The target is the DNA-binding transcriptional regulator YiaG from Rhodocyclus tenuis.

Target sequence: MKSINAKTVSGADALALRREKKLNQAQFWGPIGVTQSGGSRYENGRNLPKPIRLLLAIAHGSEADSKKAVAQIRGEAS

Starting nanobody, numbered sequentially along the chain: QVQLVETGGGSVQAGDSLTLSCAASERNYLILSVGWYRQVPGKEREPVAALTVFAGMPNYADSVEGRFTISRDNAKNTMYLRMSSLKPEDTAVYYCAALAADRGSRVSFYWGQGTQVTVSS

Modelled complex:
């Protein structure tokens, strides 16, 4: 499982990961709460807001990435 | 496990409105995102409306934008899809779905069983 850094992941990183996983845009972005057209815009240069970066780590990152991102969403336990 | 239960499907005429509901059975999960998908026979399921729950960010497929509204009632642990100005091409099985974390922060993606929406000319 490839690591995803929620602080820095970009739309281009997401595109590369989606292609590596051999998923179409609806399959990749849907679990994150983003439609196919929304995902296309991110992959083509629209800035990824922090909530979307966290969800990328959760849905497509390593178990460690996912748990870190969920902990951040649950609260400021830093 | 989260069980998602859809209600509100049915047969209507073009131009009518319907509201679908999706109730989640378990309150000890953190709901991260929710969405409505639809599937026409012979095609893959497609997301039509979605919401990043913790951030309140809705988005829609271009084909339904302006006509469909996703919303959530946190107190009832229920998501809604209000569909207005329905067209025959909106005919499909509609599925609700959720990305959720359990108490141990394990994340899974959950599906409802689907509800049929049929829009006649």
């Amino acid at each position: 499982m490839k690591s995803i850094n929620a602080k820095t992941v970009s739309g281009a990183d997401a595109l590369a990961l989606r292609r590596e996983k051999k998923l179409n845009q609806a399959q990749f972005w849907g679990p994150i709460g983003v439609t196919q057209s929304g995902g296309s815009r991110y992959e083509n240069g629209r800035n990824l807001p922090k909530p979307i970066r966290l969800l990328l780590a959760i849905a497509h990152g390593s178990e460690a990435d996912s748990k870190k991102a969920v902990a951040q969403i649950r609260g400021e336990a830093s | 496990q989260v069980q998602l239960v859809e209600t509100g499907g049915g047969s209507v005429q073009a131009g009518d409105s319907l509201t679908l509901s999706c109730a989640a059975s378990e309150r000890n999960y953190l709901i991260l995102s929710v969405g409505w998908y639809r599937q026409v026979p012979g095609k893959e399921r497609e997301p039509v409306a979605a919401l990043t729950v913790f951030a309140g960010m809705p988005n829609y497929a271009d084909s339904v934008e302006g006509r469909f509204t996703i919303s959530r009632d946190n107190a009832k642990n229920t998501m809604y899809l209000r569909m207005s100005s329905l067209k025959p091409e909106d005919t499909a099985v509609y599925y609700c779905a959720a990305l959720a974390a359990d108490r141990g922060s394990r994340v899974s993606f959950y599906w409802g069983q689907g509800t049929q929406v049929t829009v006649s000319s």

All structures and binding effects described here, however plausible, are computed predictions and not measurements.

The first step puts asparagine in place of Val107, in the binder's CDR3. This mutant should bind less avidly than the incumbent, the best design so far. Asparagine keeps valine's contact with target Ile58 and adds hydrogen bonds to that residue's backbone and to Ser66, but binder Arg106 now lies near the like-charged target Lys67. The new bonds may not repay the cost of burying a polar amide, and valine stays.

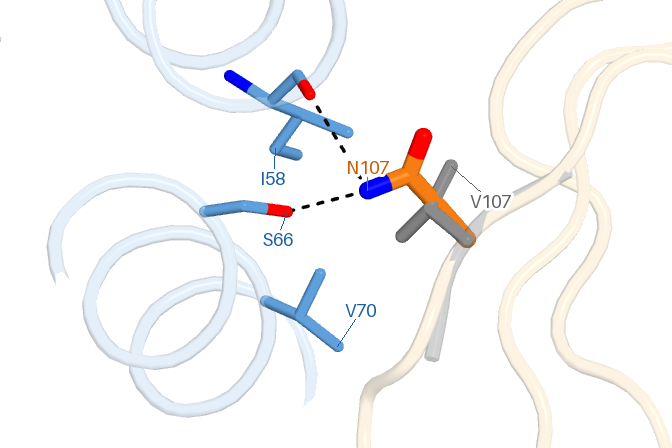
Asparagine (orange) in place of Val107 (gray), with target Ile58, Ser66 and Val70 in blue. Only one of the repeated predictions is pictured each time, with dashes for its possible hydrogen bonds; some don't hold up in repeat predictions, and the text doesn't count them.

With phenylalanine in place of Ala101, also in CDR3, the variant should bind far less tightly. Alanine touches target Val70, and the ring reaches both Val70 and Arg74. However, binder Leu30 loses Arg74 and binder Ser105 loses Val70, suggesting that the ring displaces its neighbors. The mutation is dropped.

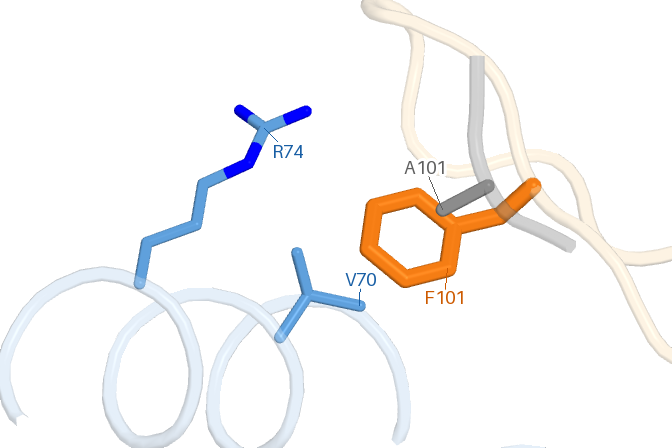
Phenylalanine in place of Ala101, with target Val70 and Arg74.

Phenylalanine in place of Leu32, in CDR1, is likely to be very detrimental to binding. Leucine lies against target Ile58 and Ile73, and phenylalanine adds Leu55 and Val70. The contacts alone do not explain the loss, though a rigid ring may fit poorly among these helical residues. Leucine is retained.

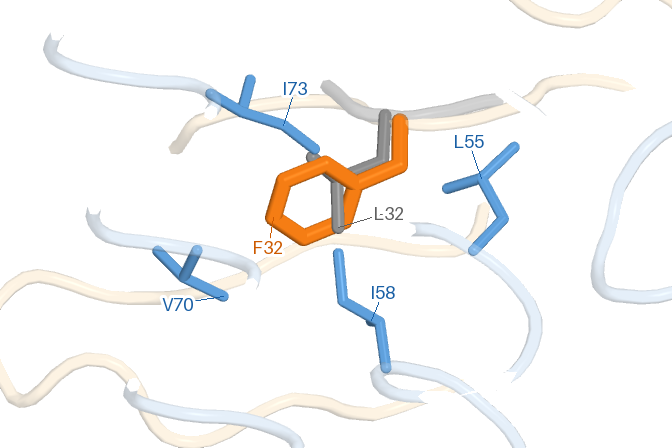
Phenylalanine in place of Leu32, with target Leu55, Ile58, Val70 and Ile73.

With tyrosine in place of Ser33, the next CDR1 residue, the modelled interaction is weakened. Tyrosine keeps serine's hydrogen bond to the backbone of target Pro31 and presses against Pro31, Ile32 and Gly33. Elsewhere, contacts with target Ala26, Val34 and Leu55 are lost, as though the binder shifts to accommodate the ring. The incumbent stands.

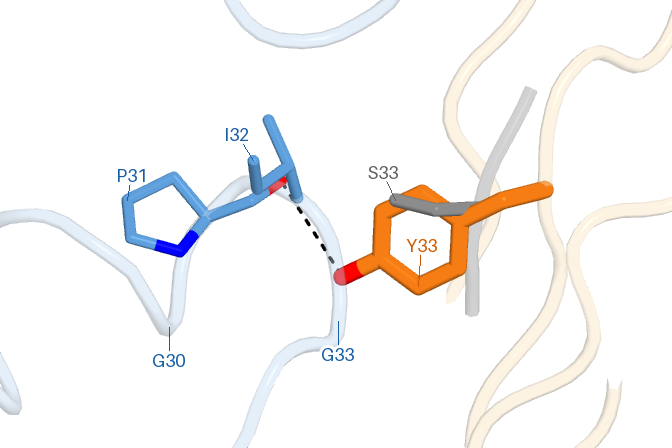
Tyrosine in place of Ser33, with target Gly30, Pro31, Ile32 and Gly33.

The mutant with tyrosine in place of Phe54, in CDR2, should bind much as the incumbent does. Either ring meets target Pro51, Leu55 and Ile73. The hydroxyl adds a hydrogen bond to the Pro51 backbone, perhaps offset by binder Asn59 losing its bond to the backbone of target Gly33. Phenylalanine is kept.

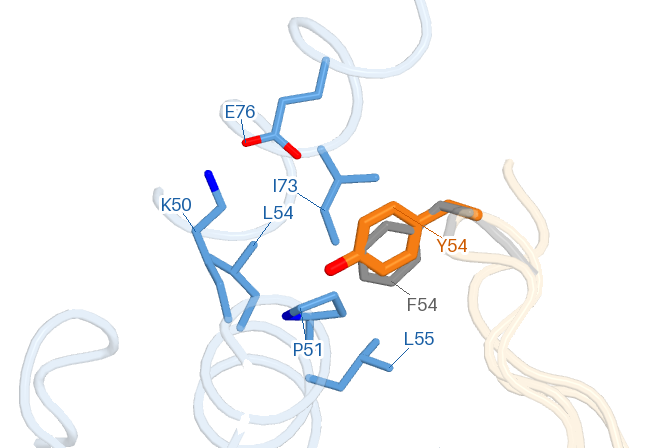
Tyrosine in place of Phe54, with target Pro51, Leu55, Ile73 and nearby residues.

The next step places leucine in place of Ala101, and this variant should bind less tightly. Leucine still touches target Val70, but as with phenylalanine, binder Leu30 and Ser105 lose their contacts with target Arg74 and Val70, respectively. The repeated pattern implies that this site has little spare room, and alanine remains.

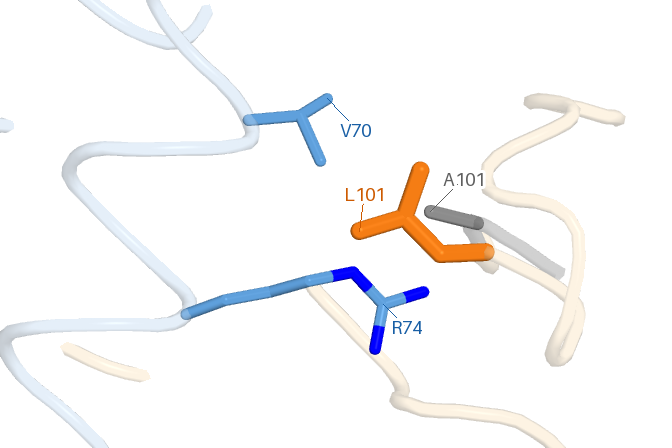
Leucine in place of Ala101, with target Val70 and Arg74.

Lysine in place of Ala50, in CDR2, is likely to harm binding severely. Alanine's methyl group rests against target Gly33, where there is probably no space for a long, charged side chain. The mutant cannot be placed reliably on the target, so its contacts are unknown, and it is discarded.

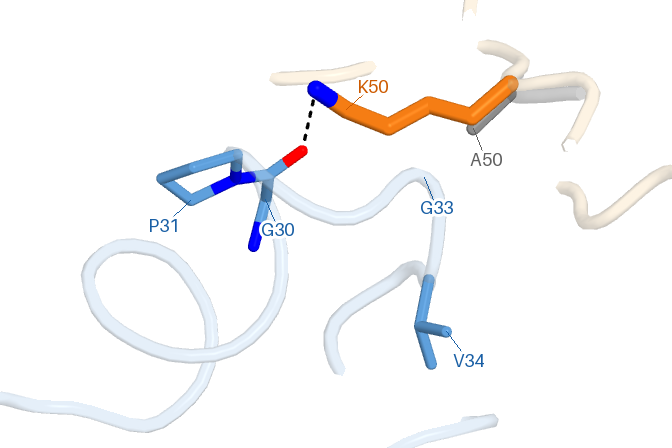
Lysine in place of Ala50, with target Gly30, Pro31, Gly33 and Val34.

With phenylalanine in place of Leu51, also in CDR2, the predicted interaction is preserved. Both residues only graze target Gly33, so this side chain probably contributes little to the interface. The incumbent is unchanged.

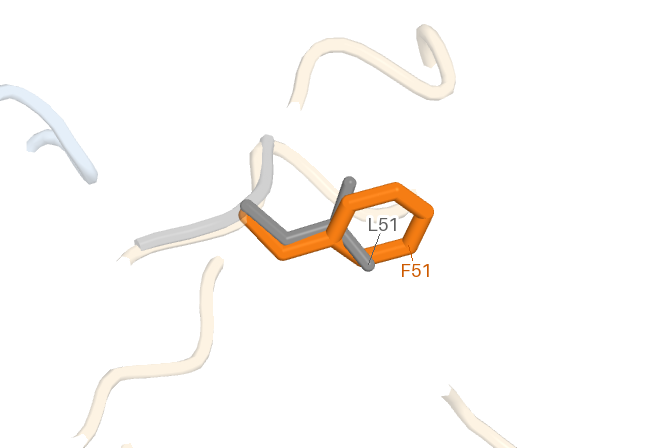
Phenylalanine in place of Leu51, with no target residue close enough to be drawn.

The mutant with threonine in place of Ser33 should bind more avidly. Threonine preserves the hydrogen bond to the backbone of target Pro31 and gains contact with Ile32, Gly33 and Leu55. Its extra methyl group seems to fill space that serine leaves empty, without the bulk of tyrosine. This design becomes the incumbent.

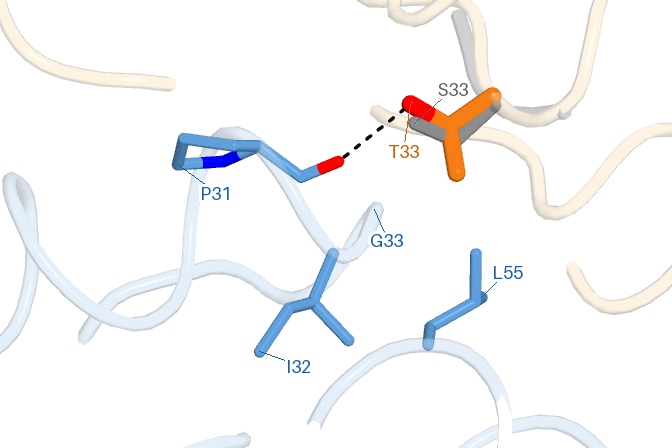
Threonine in place of Ser33, with target Pro31, Ile32, Gly33 and Leu55.

With tyrosine in place of Leu99, in CDR3, the variant should bind less tightly. Leucine only brushes target Pro31, Leu55 and Ile58, whereas tyrosine lies firmly against Pro31, Ile58 and Ala59. The price may be paid elsewhere, since binder Ser105 loses a hydrogen bond to target Arg74 and binder Pro47 leaves target Ala26. Leucine stays.

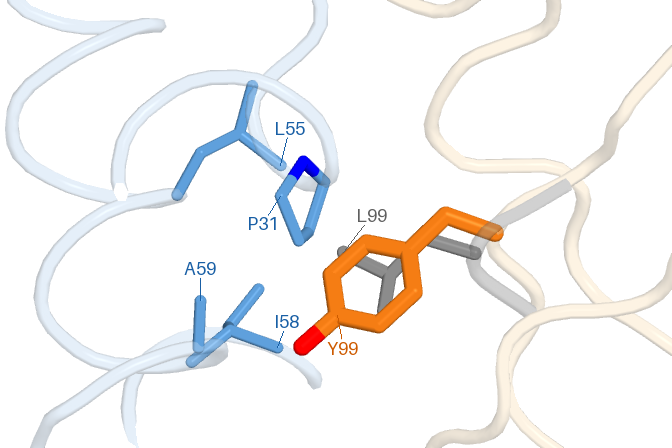
Tyrosine in place of Leu99, with target Pro31, Leu55, Ile58 and Ala59.

Isoleucine in place of Thr52, in CDR2, is likely to benefit binding. Threonine touches target Leu55, and isoleucine extends this to target Gly33 and Ile52. A nonpolar, branched side chain plausibly suits this hydrophobic patch, enough to outweigh the hydrogen bonds that binder Asn59 loses with target Thr35. The mutation is carried forward alongside Thr33.

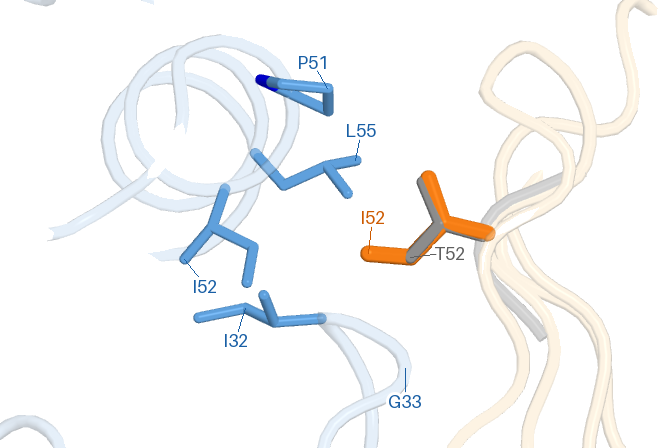
Isoleucine in place of Thr52, with target Ile32, Gly33, Pro51, Ile52 and Leu55.

With methionine in place of Val107, the computed interaction is weakened. Methionine touches target Ile58 just as valine does, so the contacts offer no explanation. A flexible chain may give up more freedom on binding while gaining nothing in return. Valine is retained.

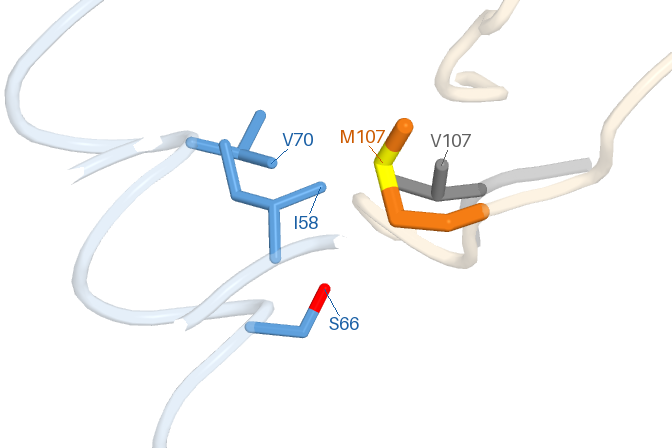
Methionine in place of Val107, with target Ile58, Ser66 and Val70.

The mutant with phenylalanine in place of Val107 should bind less avidly. The ring reaches target Ala59 as well as Ile58, while binder Asp62 loses a hydrogen bond to target Ser37. Polar, flexible and aromatic replacements have all fared worse, suggesting that valine's compact, nonpolar shape is what fits. The incumbent stands.

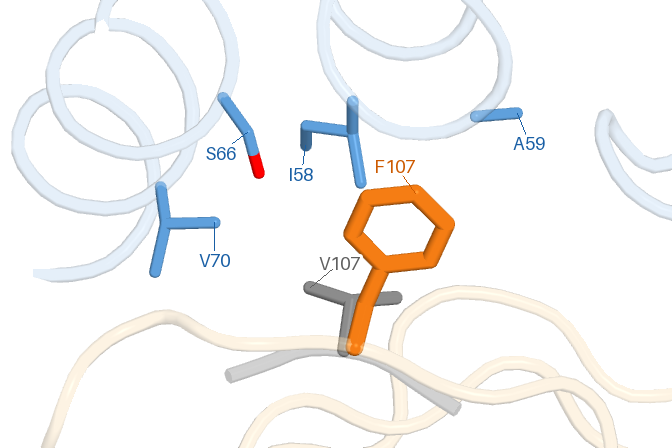
Phenylalanine in place of Val107, with target Ile58, Ala59, Ser66 and Val70.

With aspartate in place of Asn59, in CDR2, the variant should bind more tightly. In the incumbent, asparagine touches target Val34 and hydrogen-bonds to the Gly33 backbone. Aspartate gives up that bond but keeps Val34 and restores bonds to both the backbone and side chain of target Thr35. A carboxylate readily accepts hydrogen bonds from an amide NH and a hydroxyl, which probably explains the gain. Asp59 joins Thr33 and Ile52 in the new incumbent.

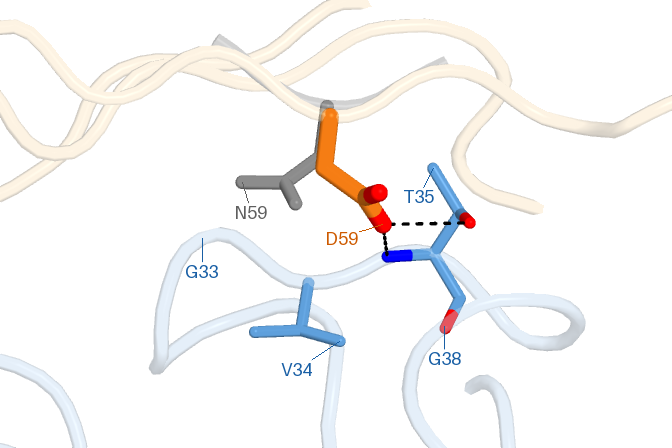
Aspartate in place of Asn59, with target Gly33, Val34, Thr35 and Gly38.

Tyrosine in place of Arg106, in CDR3, is likely to be neutral for binding. It exchanges a close approach of like charges with target Lys67 for a hydrogen bond and side-chain contact with that lysine. This looks favorable, but solvent may blunt both the repulsion and the new bond. Arginine is kept.

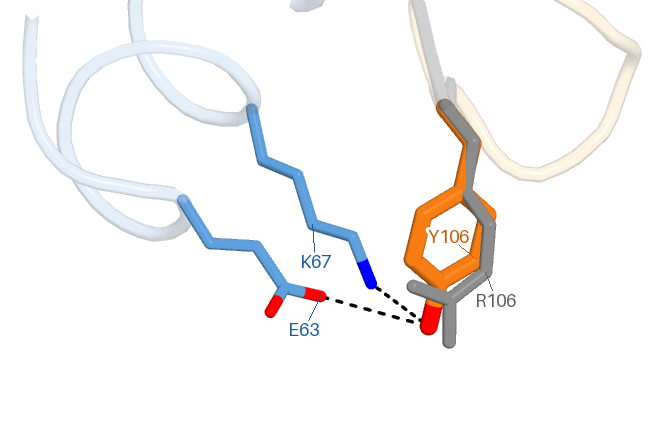
Tyrosine in place of Arg106, with target Glu63 and Lys67.

With methionine in place of the binder's Ile52, the modelled interaction is weakened. Both side chains meet target Pro51, Ile52 and Leu55, although binder Leu99 now loses contact with target Pro31. Hydrophobicity alone seems insufficient, and isoleucine's stiffer, branched shape may fit better. Isoleucine remains.

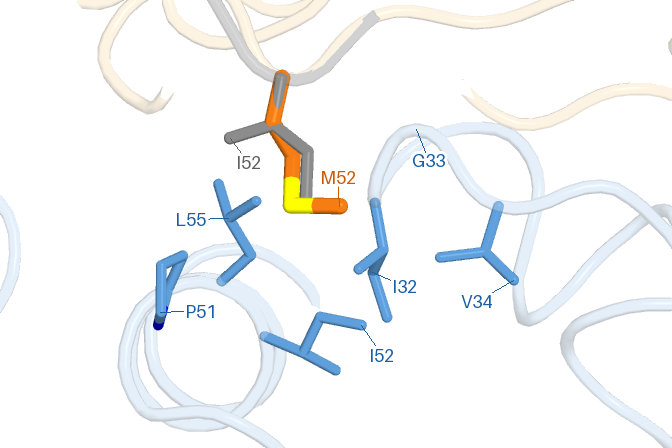
Methionine in place of binder Ile52, with target Pro51, Ile52, Leu55 and nearby residues.

The mutant with tyrosine in place of Phe109, in CDR3, should bind about as well as the incumbent. Either ring lies against target Pro31, and the hydroxyl finds no partner on the target. Contacts with target Gly30 and Ser37 lapse elsewhere at little apparent cost. The mutation is not adopted.

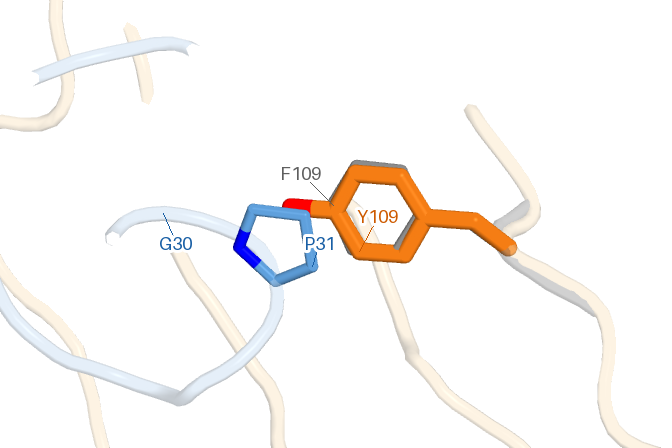
Tyrosine in place of Phe109, with target Gly30 and Pro31.

With valine in place of Thr33, the variant should bind about as tightly. Valine cannot make threonine's hydrogen bond to the backbone of target Pro31, but it still touches Ile32 and Leu55, and binder Tyr37 gains a bond to the backbone of target Gly30. The small, branched shape that the two residues share may therefore matter more than the hydroxyl. Threonine stays.

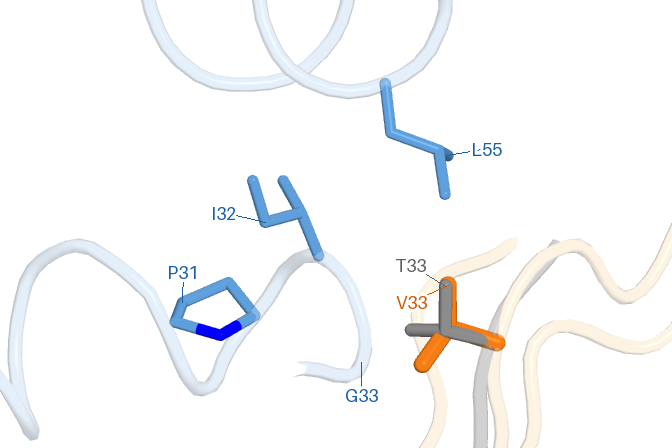
Valine in place of Thr33, with target Pro31, Ile32, Gly33 and Leu55.

Phenylalanine in place of Asp59 is likely to be highly detrimental to binding. The ring touches target Val34 and Ile52 but forfeits the hydrogen bonds to Thr35, and binder Thr33 also loses its bond to target Pro31. Nonpolar contact appears a poor substitute for polar pairing along this target loop. The mutation is rejected.

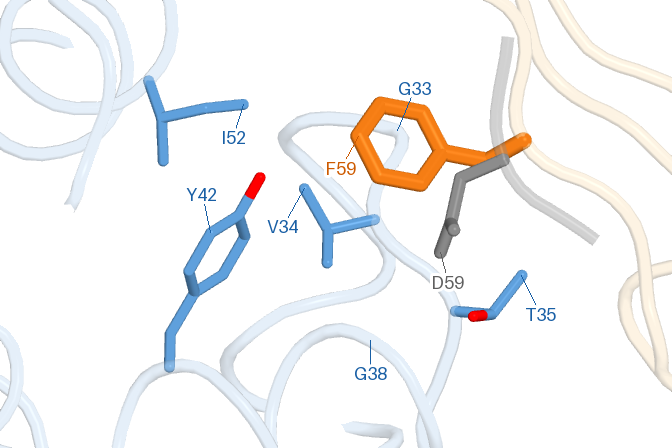
Phenylalanine in place of Asp59, with target Val34, Thr35, Ile52 and nearby residues.

The best design overall carries threonine in place of Ser33, isoleucine in place of Thr52 and aspartate in place of Asn59. Its interface is modelled with confidence, and it is predicted to bind far more tightly than the starting nanobody.

Final sequence: QVQLVETGGGSVQAGDSLTLSCAASERNYLILTVGWYRQVPGKEREPVAALIVFAGMPDYADSVEGRFTISRDNAKNTMYLRMSSLKPEDTAVYYCAALAADRGSRVSFYWGQGTQVTVSS

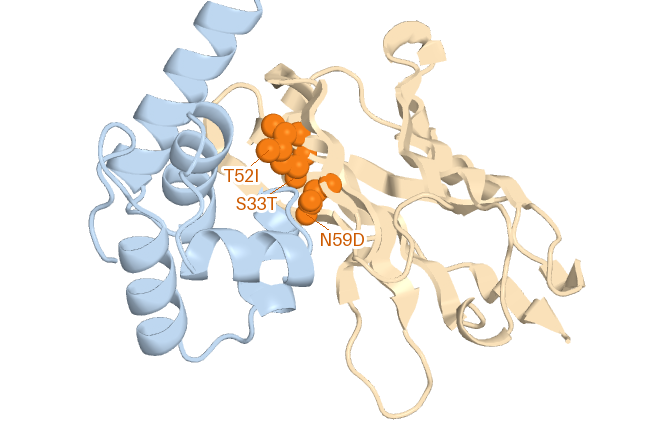
The final complex, with the target in pale blue, the binder in pale orange and the mutated side chains as orange spheres.

The predictions favor a binder that covers the target's hydrophobic surface with closely fitted side chains. Binder Leu32, Ile52, Phe54 and Val107 together cover target Pro51, Ile52, Leu55, Ile58 and Ile73. Compact, branched residues are preferred at binder positions 52 and 107, and leucine at 32, while either phenylalanine or tyrosine serves at 54, and at 109 against target Pro31. Binder position 33 favors a small, branched residue, threonine or valine. At binder position 59, aspartate pairs with target Thr35, complemented by an untested salt bridge between framework Asp62 and target Arg41.

The predictions also favor keeping alanine at binder positions 50 and 101, opposite target Gly33 and Val70. They argue against aromatic rings at binder positions 32, 33, 59, 99, 101 and 107, and against methionine at 52 and 107. On this surface, added contacts often fail to improve predicted binding, especially when a larger side chain costs its neighbors theirs.